# Shaping an antibody interface against a TIGR03643 family protein

The starting design is an antibody Fv that sits against a largely helical, positively charged patch of a TIGR03643 family protein from Pseudomonadota. Every structure and outcome here comes from prediction, with nothing measured.

Target: MTGTPADLDPATISEIIEMALSDHTSFAQIRDLHGLSPDQVKALMRSELAPGSYRSWRKRVRQFGDRRANYK

Starting design: VH: QVQLVQSGAEVKKPGASVKLSCKASGFDFLKYAFSWVRQAPGQGLEWMGEIPALMDDKNYAQKFQGRVTITADTSTSTAYMELSSLRSEDTAVYYCARTLIFFHPKYDDDTGVLLESWGQGTLVTVSS VL: DIQMTQSPSSLSASVGDKVTITCHASQGIINYLAWYQQKPGKAPKPLIYATSNLQSGVPSRFSGGGSGADYTLTISSLQPEDFATYYCQQERYAPYTFGQGTKVEIK

This is the structural model for those sequences.
């Protein structure tokens, strides 16, 4: 399942983006608060970020995963 | 209208450094990345590194790691490349290129790069 | 690093010939491959990106194909302005390496 939920409002979208960009917020925390899987968060970020910002985010997410198992 | 104008030719001695500039005009500097590619006389293209204009997300080829610094000045729409500890094999034409980071139309999780528009090149000659 | 190997290194052809250049990547690059044309004394010019997408202003006689690790550039009917050196570049993983080039010369 890779699509975003169809009925997210702009404020909720902005909050999810802020959480996903945070160095201290896990995918589990996003799921608990907003009900999105990691794949759904990735799809939202791809739709909302420019390609270069998305590339930087994916790189940062991978780096945090290598250092701390509970991060996104 | 897209223009990338590079600084003039340089002659350097071994052990010196060189800093090249690449002035962009005719487009929104902030939407792109900038790559540096060199070409030694009679040789092929060698990718050196890149910097997105808005992010500190630099990538360098391992061969140049520790000797190359690529920067972007958003206030002047200018990309720079500095190469230190020059050797004779660094003699080359150095190109800057406006780089599009794009989403693959089929594969959601991936991005790619395209060196869309190139500067005229700057010859750097390293000789004793 | 992903090594890109072009074949042939050079070729001779006549105006009107069909020309095919191949590019082999040392690992799969999922259709992230560009082709560039370079004439002597000039900067390279992009022709194709993402394997088969023509850049604006590039004649339709140029086409790209392939998948996985193996890619092609085809010029369906060679024109006088097409004598140049051609480079592939993988676009997926930094460092974004180039092939060694293929020089297309007049026969």
């Amino acid at each position: 399942m890779t699509g975003t939920p169809a009925d997210l409002d702009p404020a909720t979208i902005s909050e999810i983006i802020e959480m996903a960009l945070s160095d201290h917020t896990s995918f589990a925390q996003i799921r608990d608060l907003h009900g999105l899987s990691p794949d759904q968060v990735k799809a939202l970020m791809r739709s909302e970020l420019a390609p270069g910002s998305y590339r930087s985010w994916r790189k940062r997410v991978r780096q945090f995963g290598d250092r701390r198992a509970n991060y996104k | 209208q897209v223009q990338l104008v590079q600084s003039g030719a340089e002659v350097k001695k071994p052990g010196a450094s060189v800093k090249l500039s690449c002035k962009a005009s005719g487009f929104d500097f902030l939407k792109y990345a900038f790559s540096w590619v060199r070409q030694a006389p009679g040789q092929g293209l060698e990718w050196m590194g890149e910097i997105p204009a808005l992010m500190d997300d630099k990538n360098y080829a391992q061969k140049f790691q520790g000797r190359v610094t690529i920067t972007a000045d958003t206030s002047t729409s200018t990309a720079y490349m500095e190469l230190s500890s020059l050797r004779s094999e660094d003699t080359a034409v150095y190109y800057c290129a406006r780089t599009l980071i794009f989403f693959h139309p089929k594969y959601d999780d991936d991005t790619g790069v395209l060196l869309e528009s190139w500067g005229q090149g700057t010859l750097v000659t390293v000789s004793s | 690093d992903i090594q890109m190997t072009q074949s042939p290194s050079s070729l001779s052809a006549s105006v009107g010939d069909k020309v095919t250049i191949t590019c082999h990547a040392s690992q799969g690059i999922i259709n992230y491959l560009a082709w560039y044309q370079q004439k002597p004394g000039k900067a390279p010019k992009p022709l194709i990106y993402a394997t088969s997408n023509l850049q604006s202003g590039v004649p339709s006689r140029f086409s790209g194909g392939g998948s996985g690790a193996d890619y092609t550039l085809t010029i369906s009917s060679l024109q006088p302005e097409d004598f140049a050196t051609y480079y592939c570049q993988q676009e997926r993983y930094a460092p974004y390496t180039f092939g060694q080039g293929t020089k297309v010369e007049i026969k």

Antibody residues carry H: or L: for the heavy or light chain and are numbered sequentially along each; target residues have no prefix. In CDR-H2, H:Glu50 and H:Asp57 form salt bridges with Arg55. In CDR-H3, H:Ile101 and H:Phe103 rest against Pro51 and its neighbours. Each design is compared with the reference, the best design so far.

## 1. H:D57E/L:Y96I

The paired swap H:D57E/L:Y96I scores far below the reference. H:Asp57 pairs with Arg55 and Lys59 and hydrogen-bonds to Ser56, while L:Tyr96 in CDR-L3 hydrogen-bonds to Arg55. The variant cannot be placed reliably. Glutamate may overreach, and isoleucine lacks tyrosine's hydroxyl.

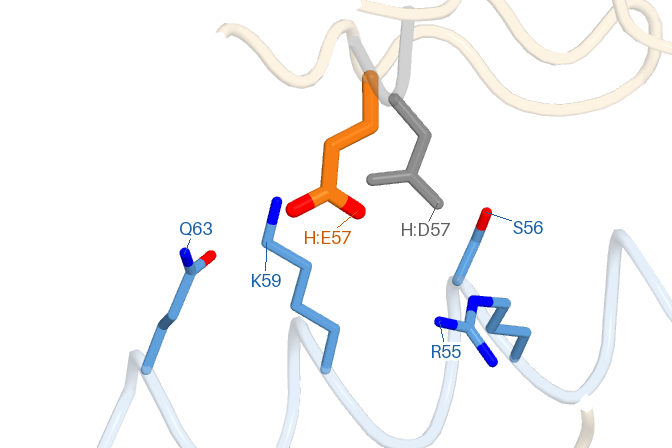
H:D57E, with the old side chain gray, the new one orange, and target residues including Arg55, Ser56 and Lys59 blue. Only one of the repeated predictions is pictured each time, with dashes for its possible hydrogen bonds; the description keeps to bonds found in a majority of the models.

## 2. H:F103Q/H:D109F

With H:F103Q/H:D109F in CDR-H3, the design falls far below the reference. H:Phe103 lies against Arg46, Ala50, Pro51 and Tyr54, and H:Asp109 pairs with Lys42. The new contacts are uncertain, but losing either the ring or the charge could be costly.

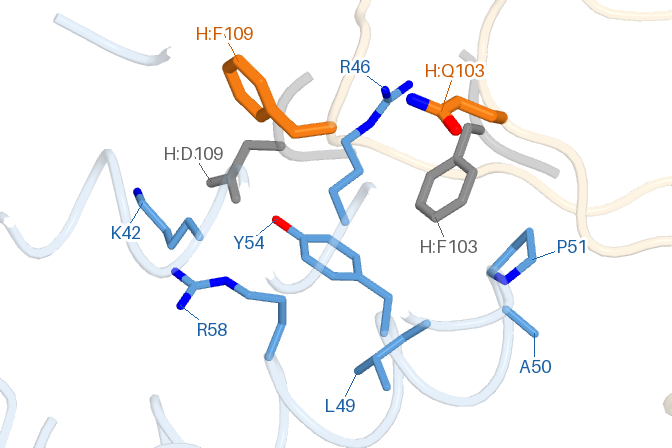
H:F103Q/H:D109F laid onto the earlier pose, with Lys42, Arg46, Pro51 and Tyr54.

## 3. H:F103M/H:D109S

At the same positions, H:F103M/H:D109S scores below the reference. No dependable pose emerges. Methionine retains hydrophobic character, which may explain the milder drop, but it lacks a flat ring, and serine cannot form the Lys42 salt bridge.

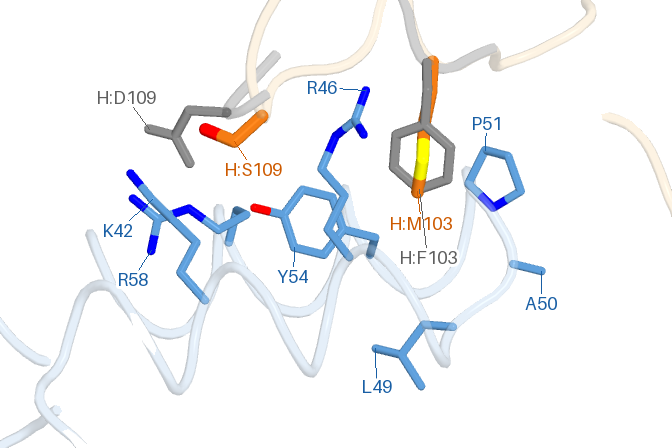
H:F103M/H:D109S with Lys42, Arg46, Pro51 and Tyr54.

## 4. H:F102L/L:Y96K

Combining H:F102L/L:Y96K puts the design far below the reference. H:Phe102 in CDR-H3 only grazes Pro51, whereas L:Tyr96 bonds to Arg55. Lysine might repel that arginine, although the variant's placement is unresolved and either swap could be responsible.

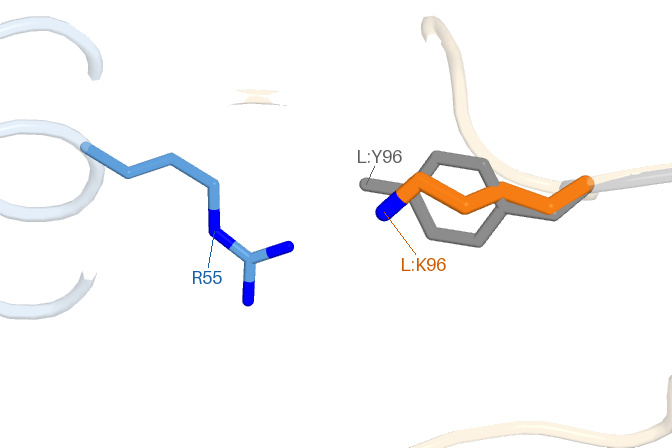
L:Y96K overlaid on the earlier pose, beside Arg55.

## 5. H:F102I

On its own, H:F102I scores far below the reference. The complex is no longer predicted with confidence, which the faint original contact with Pro51 does not explain. Perhaps phenylalanine supports a loop shape that β-branched isoleucine disturbs.

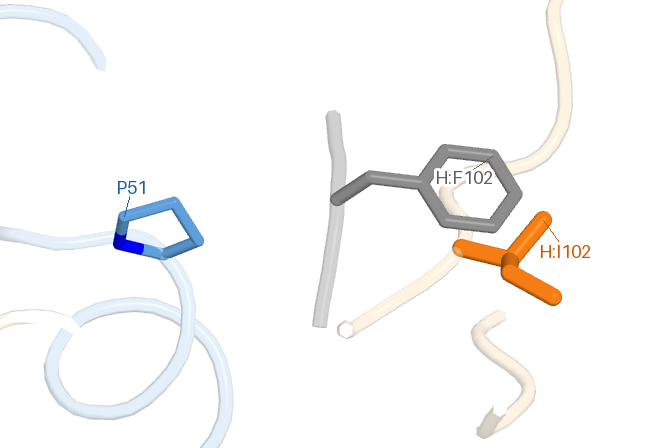
H:F102I beside Pro51.

## 6. H:V113W

The CDR-H3 swap H:V113W lands far below the reference. Valine just brushes Arg55, and the variant has no trustworthy pose. The much larger tryptophan may crowd that arginine or the loop itself.

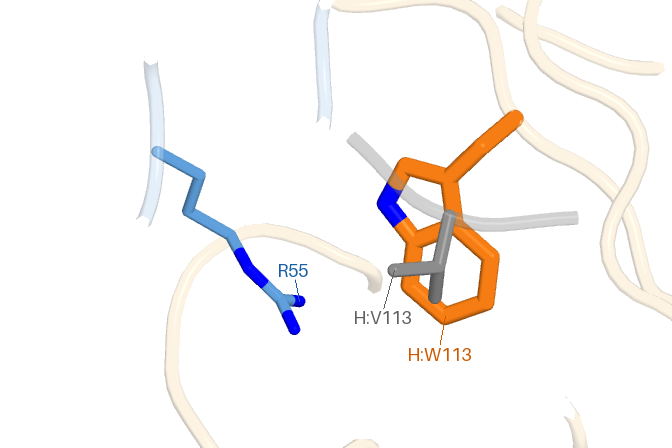
H:V113W superimposed on the earlier pose, with Arg55.

## 7. H:A33V

In CDR-H1, H:A33V scores above the reference and is carried forward. Alanine makes no consistent target contact; valine lightly meets Gly52 and Arg55, and the antibody shifts. H:Lys31 now rests on Ala50, H:Asp108 pairs with Lys42, and H:Met55 trades Gly52 for Ser56. Meanwhile H:Asp57 loses its bridge to Arg55, and H:Phe103 leaves Ala50. The benefit probably comes more from this reseating than from valine's own contacts.

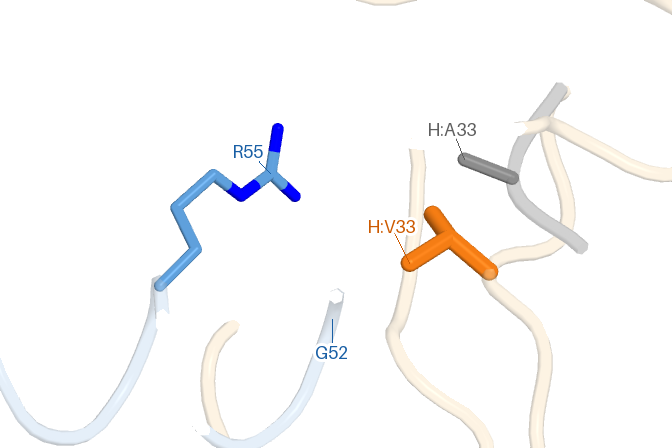
H:A33V with Gly52 and Arg55.

## 8. H:L54F

Adding H:L54F in CDR-H2 takes the design below the reference. Both side chains merely skim Ser53, so the ring adds bulk without new packing. Elsewhere H:Asp109 gains a bridge to Lys42, but H:Asp108 loses its hydrogen bond and packing with Tyr54, a possible source of the decline.

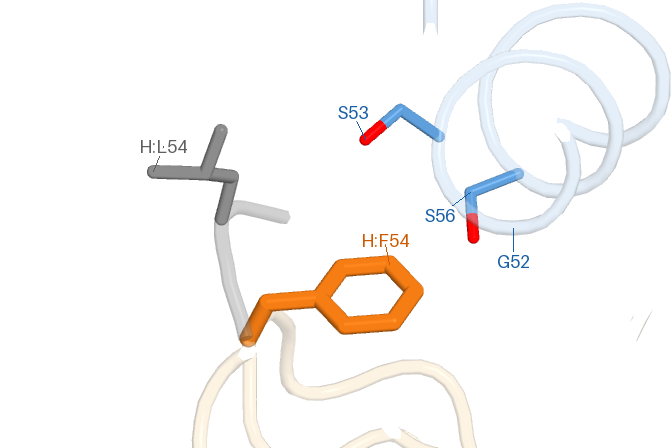
H:L54F with Gly52, Ser53 and Ser56.

## 9. H:P52N/L:L33V

The design with H:P52N/L:L33V scores above the reference, and both swaps are kept. H:Pro52 in CDR-H2 scarcely reaches the target, whereas asparagine hydrogen-bonds to Ser53, Ser56 and the backbone of Gly52. Its short amide, both donor and acceptor, suits these small helix residues. H:Met55 also gains packing against Leu21 and Trp57 and a backbone hydrogen bond with Arg60.

Neither L:Leu33 nor L:Val33, in CDR-L1, steadily contacts the target. Asparagine is thus the more visible change, but the contributions are not separated.

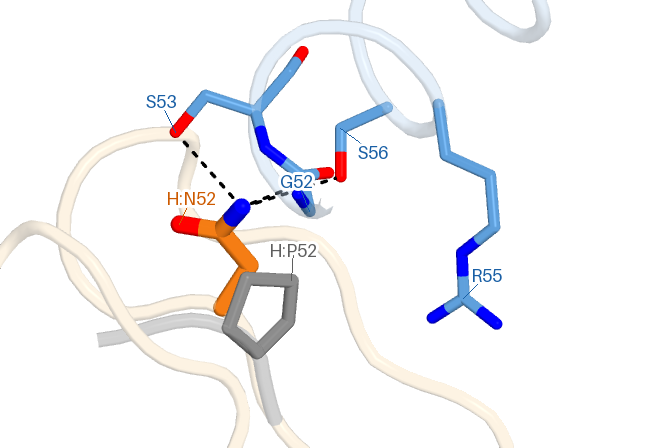
H:P52N with Gly52, Ser53, Arg55 and Ser56.

## 10. H:M55T

The single swap H:M55T scores far below the reference. From CDR-H2, methionine spans Leu21, Ser53, Ser56 and Trp57. Threonine keeps only the serines, hydrogen-bonding to Ser56 as H:Asn52 loses that bond, and the backbone link to Arg60 disappears. A long hydrophobic reach appears to matter here.

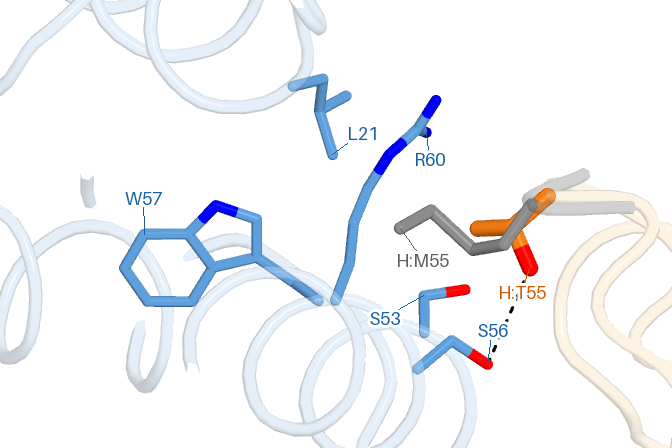
H:M55T with Leu21, Ser53, Ser56, Trp57 and Arg60.

## 11. H:N52E/H:D109T

Together, H:N52E/H:D109T drop the design far below the reference. Glutamate loses asparagine's hydrogen bonds to the helix, and threonine gives up the salt bridges that H:Asp109 by now makes with Arg58 and Arg62. Neither new residue holds a steady contact. The antibody also moves, separating H:Asp108 from Lys42.

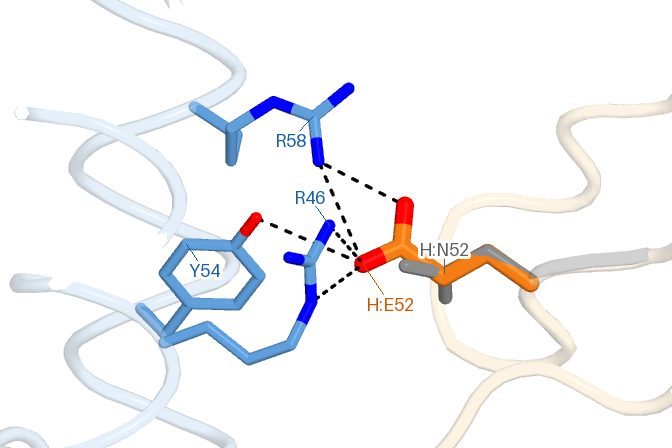
H:N52E with the old binder laid onto the new pose, showing Arg46, Tyr54 and Arg58.

## 12. H:V33Q/H:I101S

H:V33Q/H:I101S scores below the reference. Glutamine presses on Gly52, which valine only brushes. Serine keeps isoleucine's contact with Pro51 but replaces its packing on Gly52 and Arg55 with a hydrogen bond to Arg55. Other hydrogen bonds appear, yet they seem not to repay the lost packing and the broken bridges from H:Glu50 to Arg55 and H:Asp108 to Lys42.

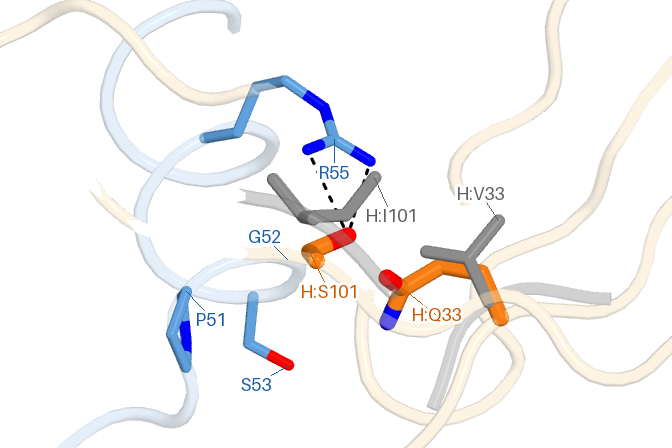
H:V33Q/H:I101S with Pro51, Gly52, Ser53 and Arg55.

## 13. H:D57E/H:I101D

With H:D57E/H:I101D, the result is far below the reference. The prediction settles on no reliable arrangement. Aspartate would put a charge where isoleucine covers Pro51 and Gly52, and glutamate may be too long to reproduce the fit of H:Asp57 to Ser56 and Lys59.

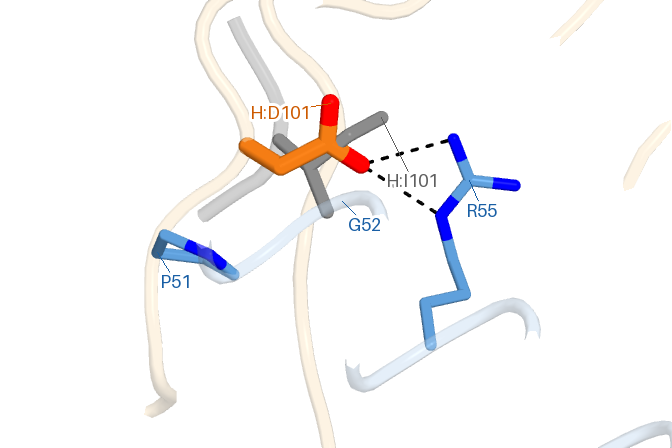
H:I101D with Pro51, Gly52 and Arg55.

## 14. H:D57F

Tested alone, H:D57F scores far below the reference. Phenylalanine still lies against Ser56 and Lys59, but aspartate's hydrogen bond and salt bridge vanish, as does the bond from H:Asn59 to Lys59. Packing alone seems a poor substitute for polar pairing here.

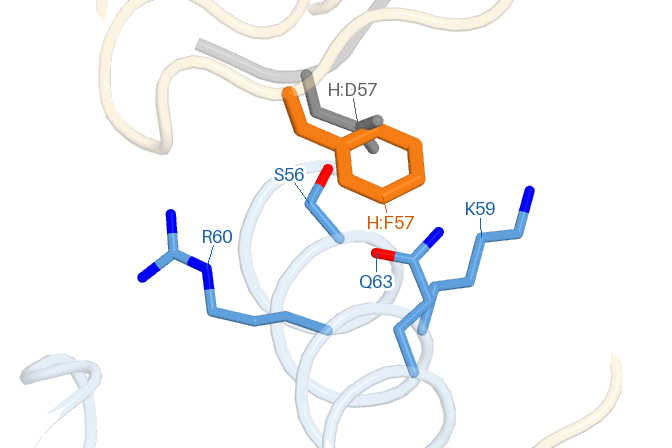
H:D57F with Ser56, Lys59, Arg60 and Gln63.

## 15. H:N52D/L:Y96D

The pair H:N52D/L:Y96D comes in far below the reference. Its contacts cannot be assigned with confidence. Aspartate matches asparagine in size but cannot donate side-chain hydrogen bonds to the helix, and in place of L:Tyr96 it may fall short of Arg55.

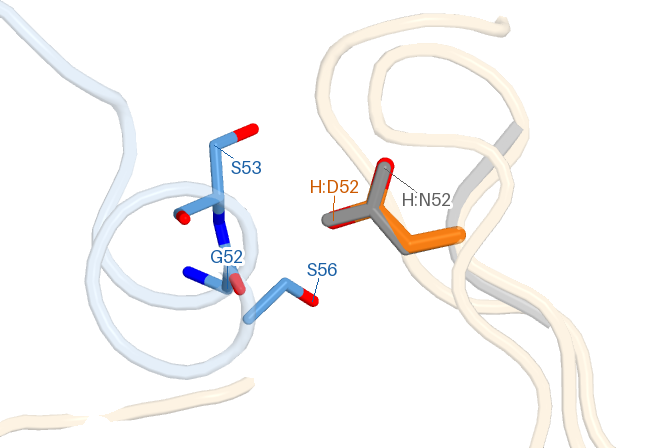
H:N52D with Gly52, Ser53 and Ser56.

## 16. H:I101Y/H:V113Q

Introducing H:I101Y/H:V113Q leaves the design below the reference. Tyrosine covers Pro51, Gly52 and Arg55 as isoleucine does, while glutamine loses valine's light touch on Arg55. H:Lys31 leaves Ala50 and H:Asn52 loses its bond to Ser56, suggesting that the larger residues disturb the surrounding fit.

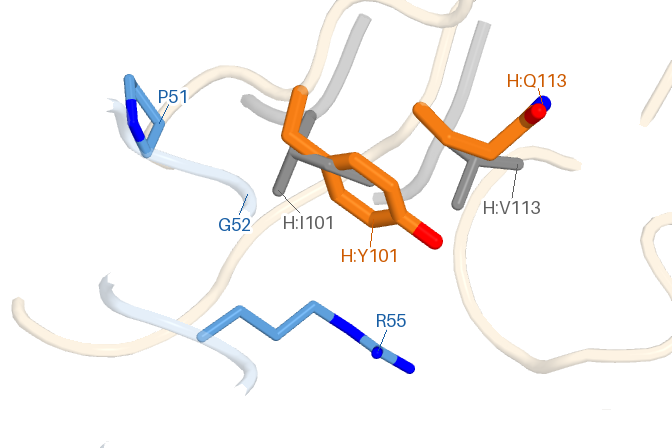
H:I101Y/H:V113Q with Pro51, Gly52 and Arg55.

## 17. H:L54F/H:N59D

In CDR-H2, H:L54F/H:N59D scores above the reference, and both swaps are retained. Where leucine only skims Ser53, phenylalanine now meets hydrophobic Leu21. H:Asp59 loses asparagine's hydrogen bond to Lys59 and has no steady partner, though its charge may suit the basic surface.

Since H:L54F alone scores below its reference in design 8, context matters. The intervening H:P52N/L:L33V may bring Leu21 within reach, or H:N59D may supply the gain.

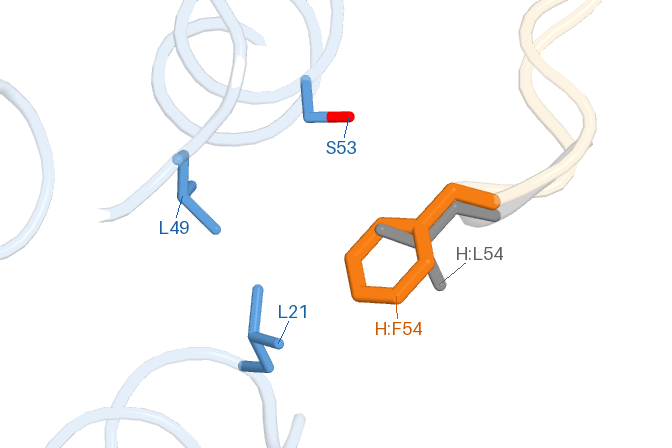
H:L54F with Leu21, Leu49 and Ser53.

## The final design

Design 17 is the best overall, carrying H:A33V/H:P52N/H:L54F/H:N59D/L:L33V. It scores far above the start, and its interface is predicted with moderate confidence.

Final sequence: VH: QVQLVQSGAEVKKPGASVKLSCKASGFDFLKYVFSWVRQAPGQGLEWMGEINAFMDDKDYAQKFQGRVTITADTSTSTAYMELSSLRSEDTAVYYCARTLIFFHPKYDDDTGVLLESWGQGTLVTVSS VL: DIQMTQSPSSLSASVGDKVTITCHASQGIINYVAWYQQKPGKAPKPLIYATSNLQSGVPSRFSGGGSGADYTLTISSLQPEDFATYYCQQERYAPYTFGQGTKVEIK

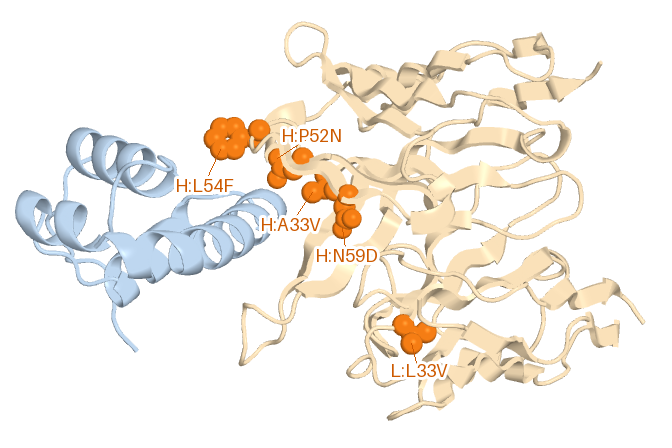
The final complex, with the target pale blue, the binder pale orange and side chains that differ from the start as orange spheres.

## What this target wants

The predictions favor hydrophobic packing flanked by well-placed acids. Single swaps most clearly support long, nonpolar H:Met55 against Leu21 and Trp57, acidic H:Asp57 at Ser56 and Lys59, and compact H:Val33 near Gly52.

Paired swaps suggest keeping a neutral amide at H:Asn52, an aliphatic side chain at H:Ile101, an aromatic ring at H:Phe103 and a hydrogen-bonding partner for Arg55 at L:Tyr96. In the final model, H:Glu50 pairs with Arg55, H:Asp108 with Lys42 and Arg46, and H:Asp109 with Arg58 and Arg62, while H:Phe54 extends the packing on Leu21.

The predictions disfavor shortening H:Met55, replacing H:Asp57 with a nonpolar ring, or adding acids indiscriminately: designs with acids in place of H:Asn52, H:Ile101 or L:Tyr96 all score far lower, though each carries another swap. They also caution against treating lightly contacting residues such as H:Phe102 and H:Val113 as free to change.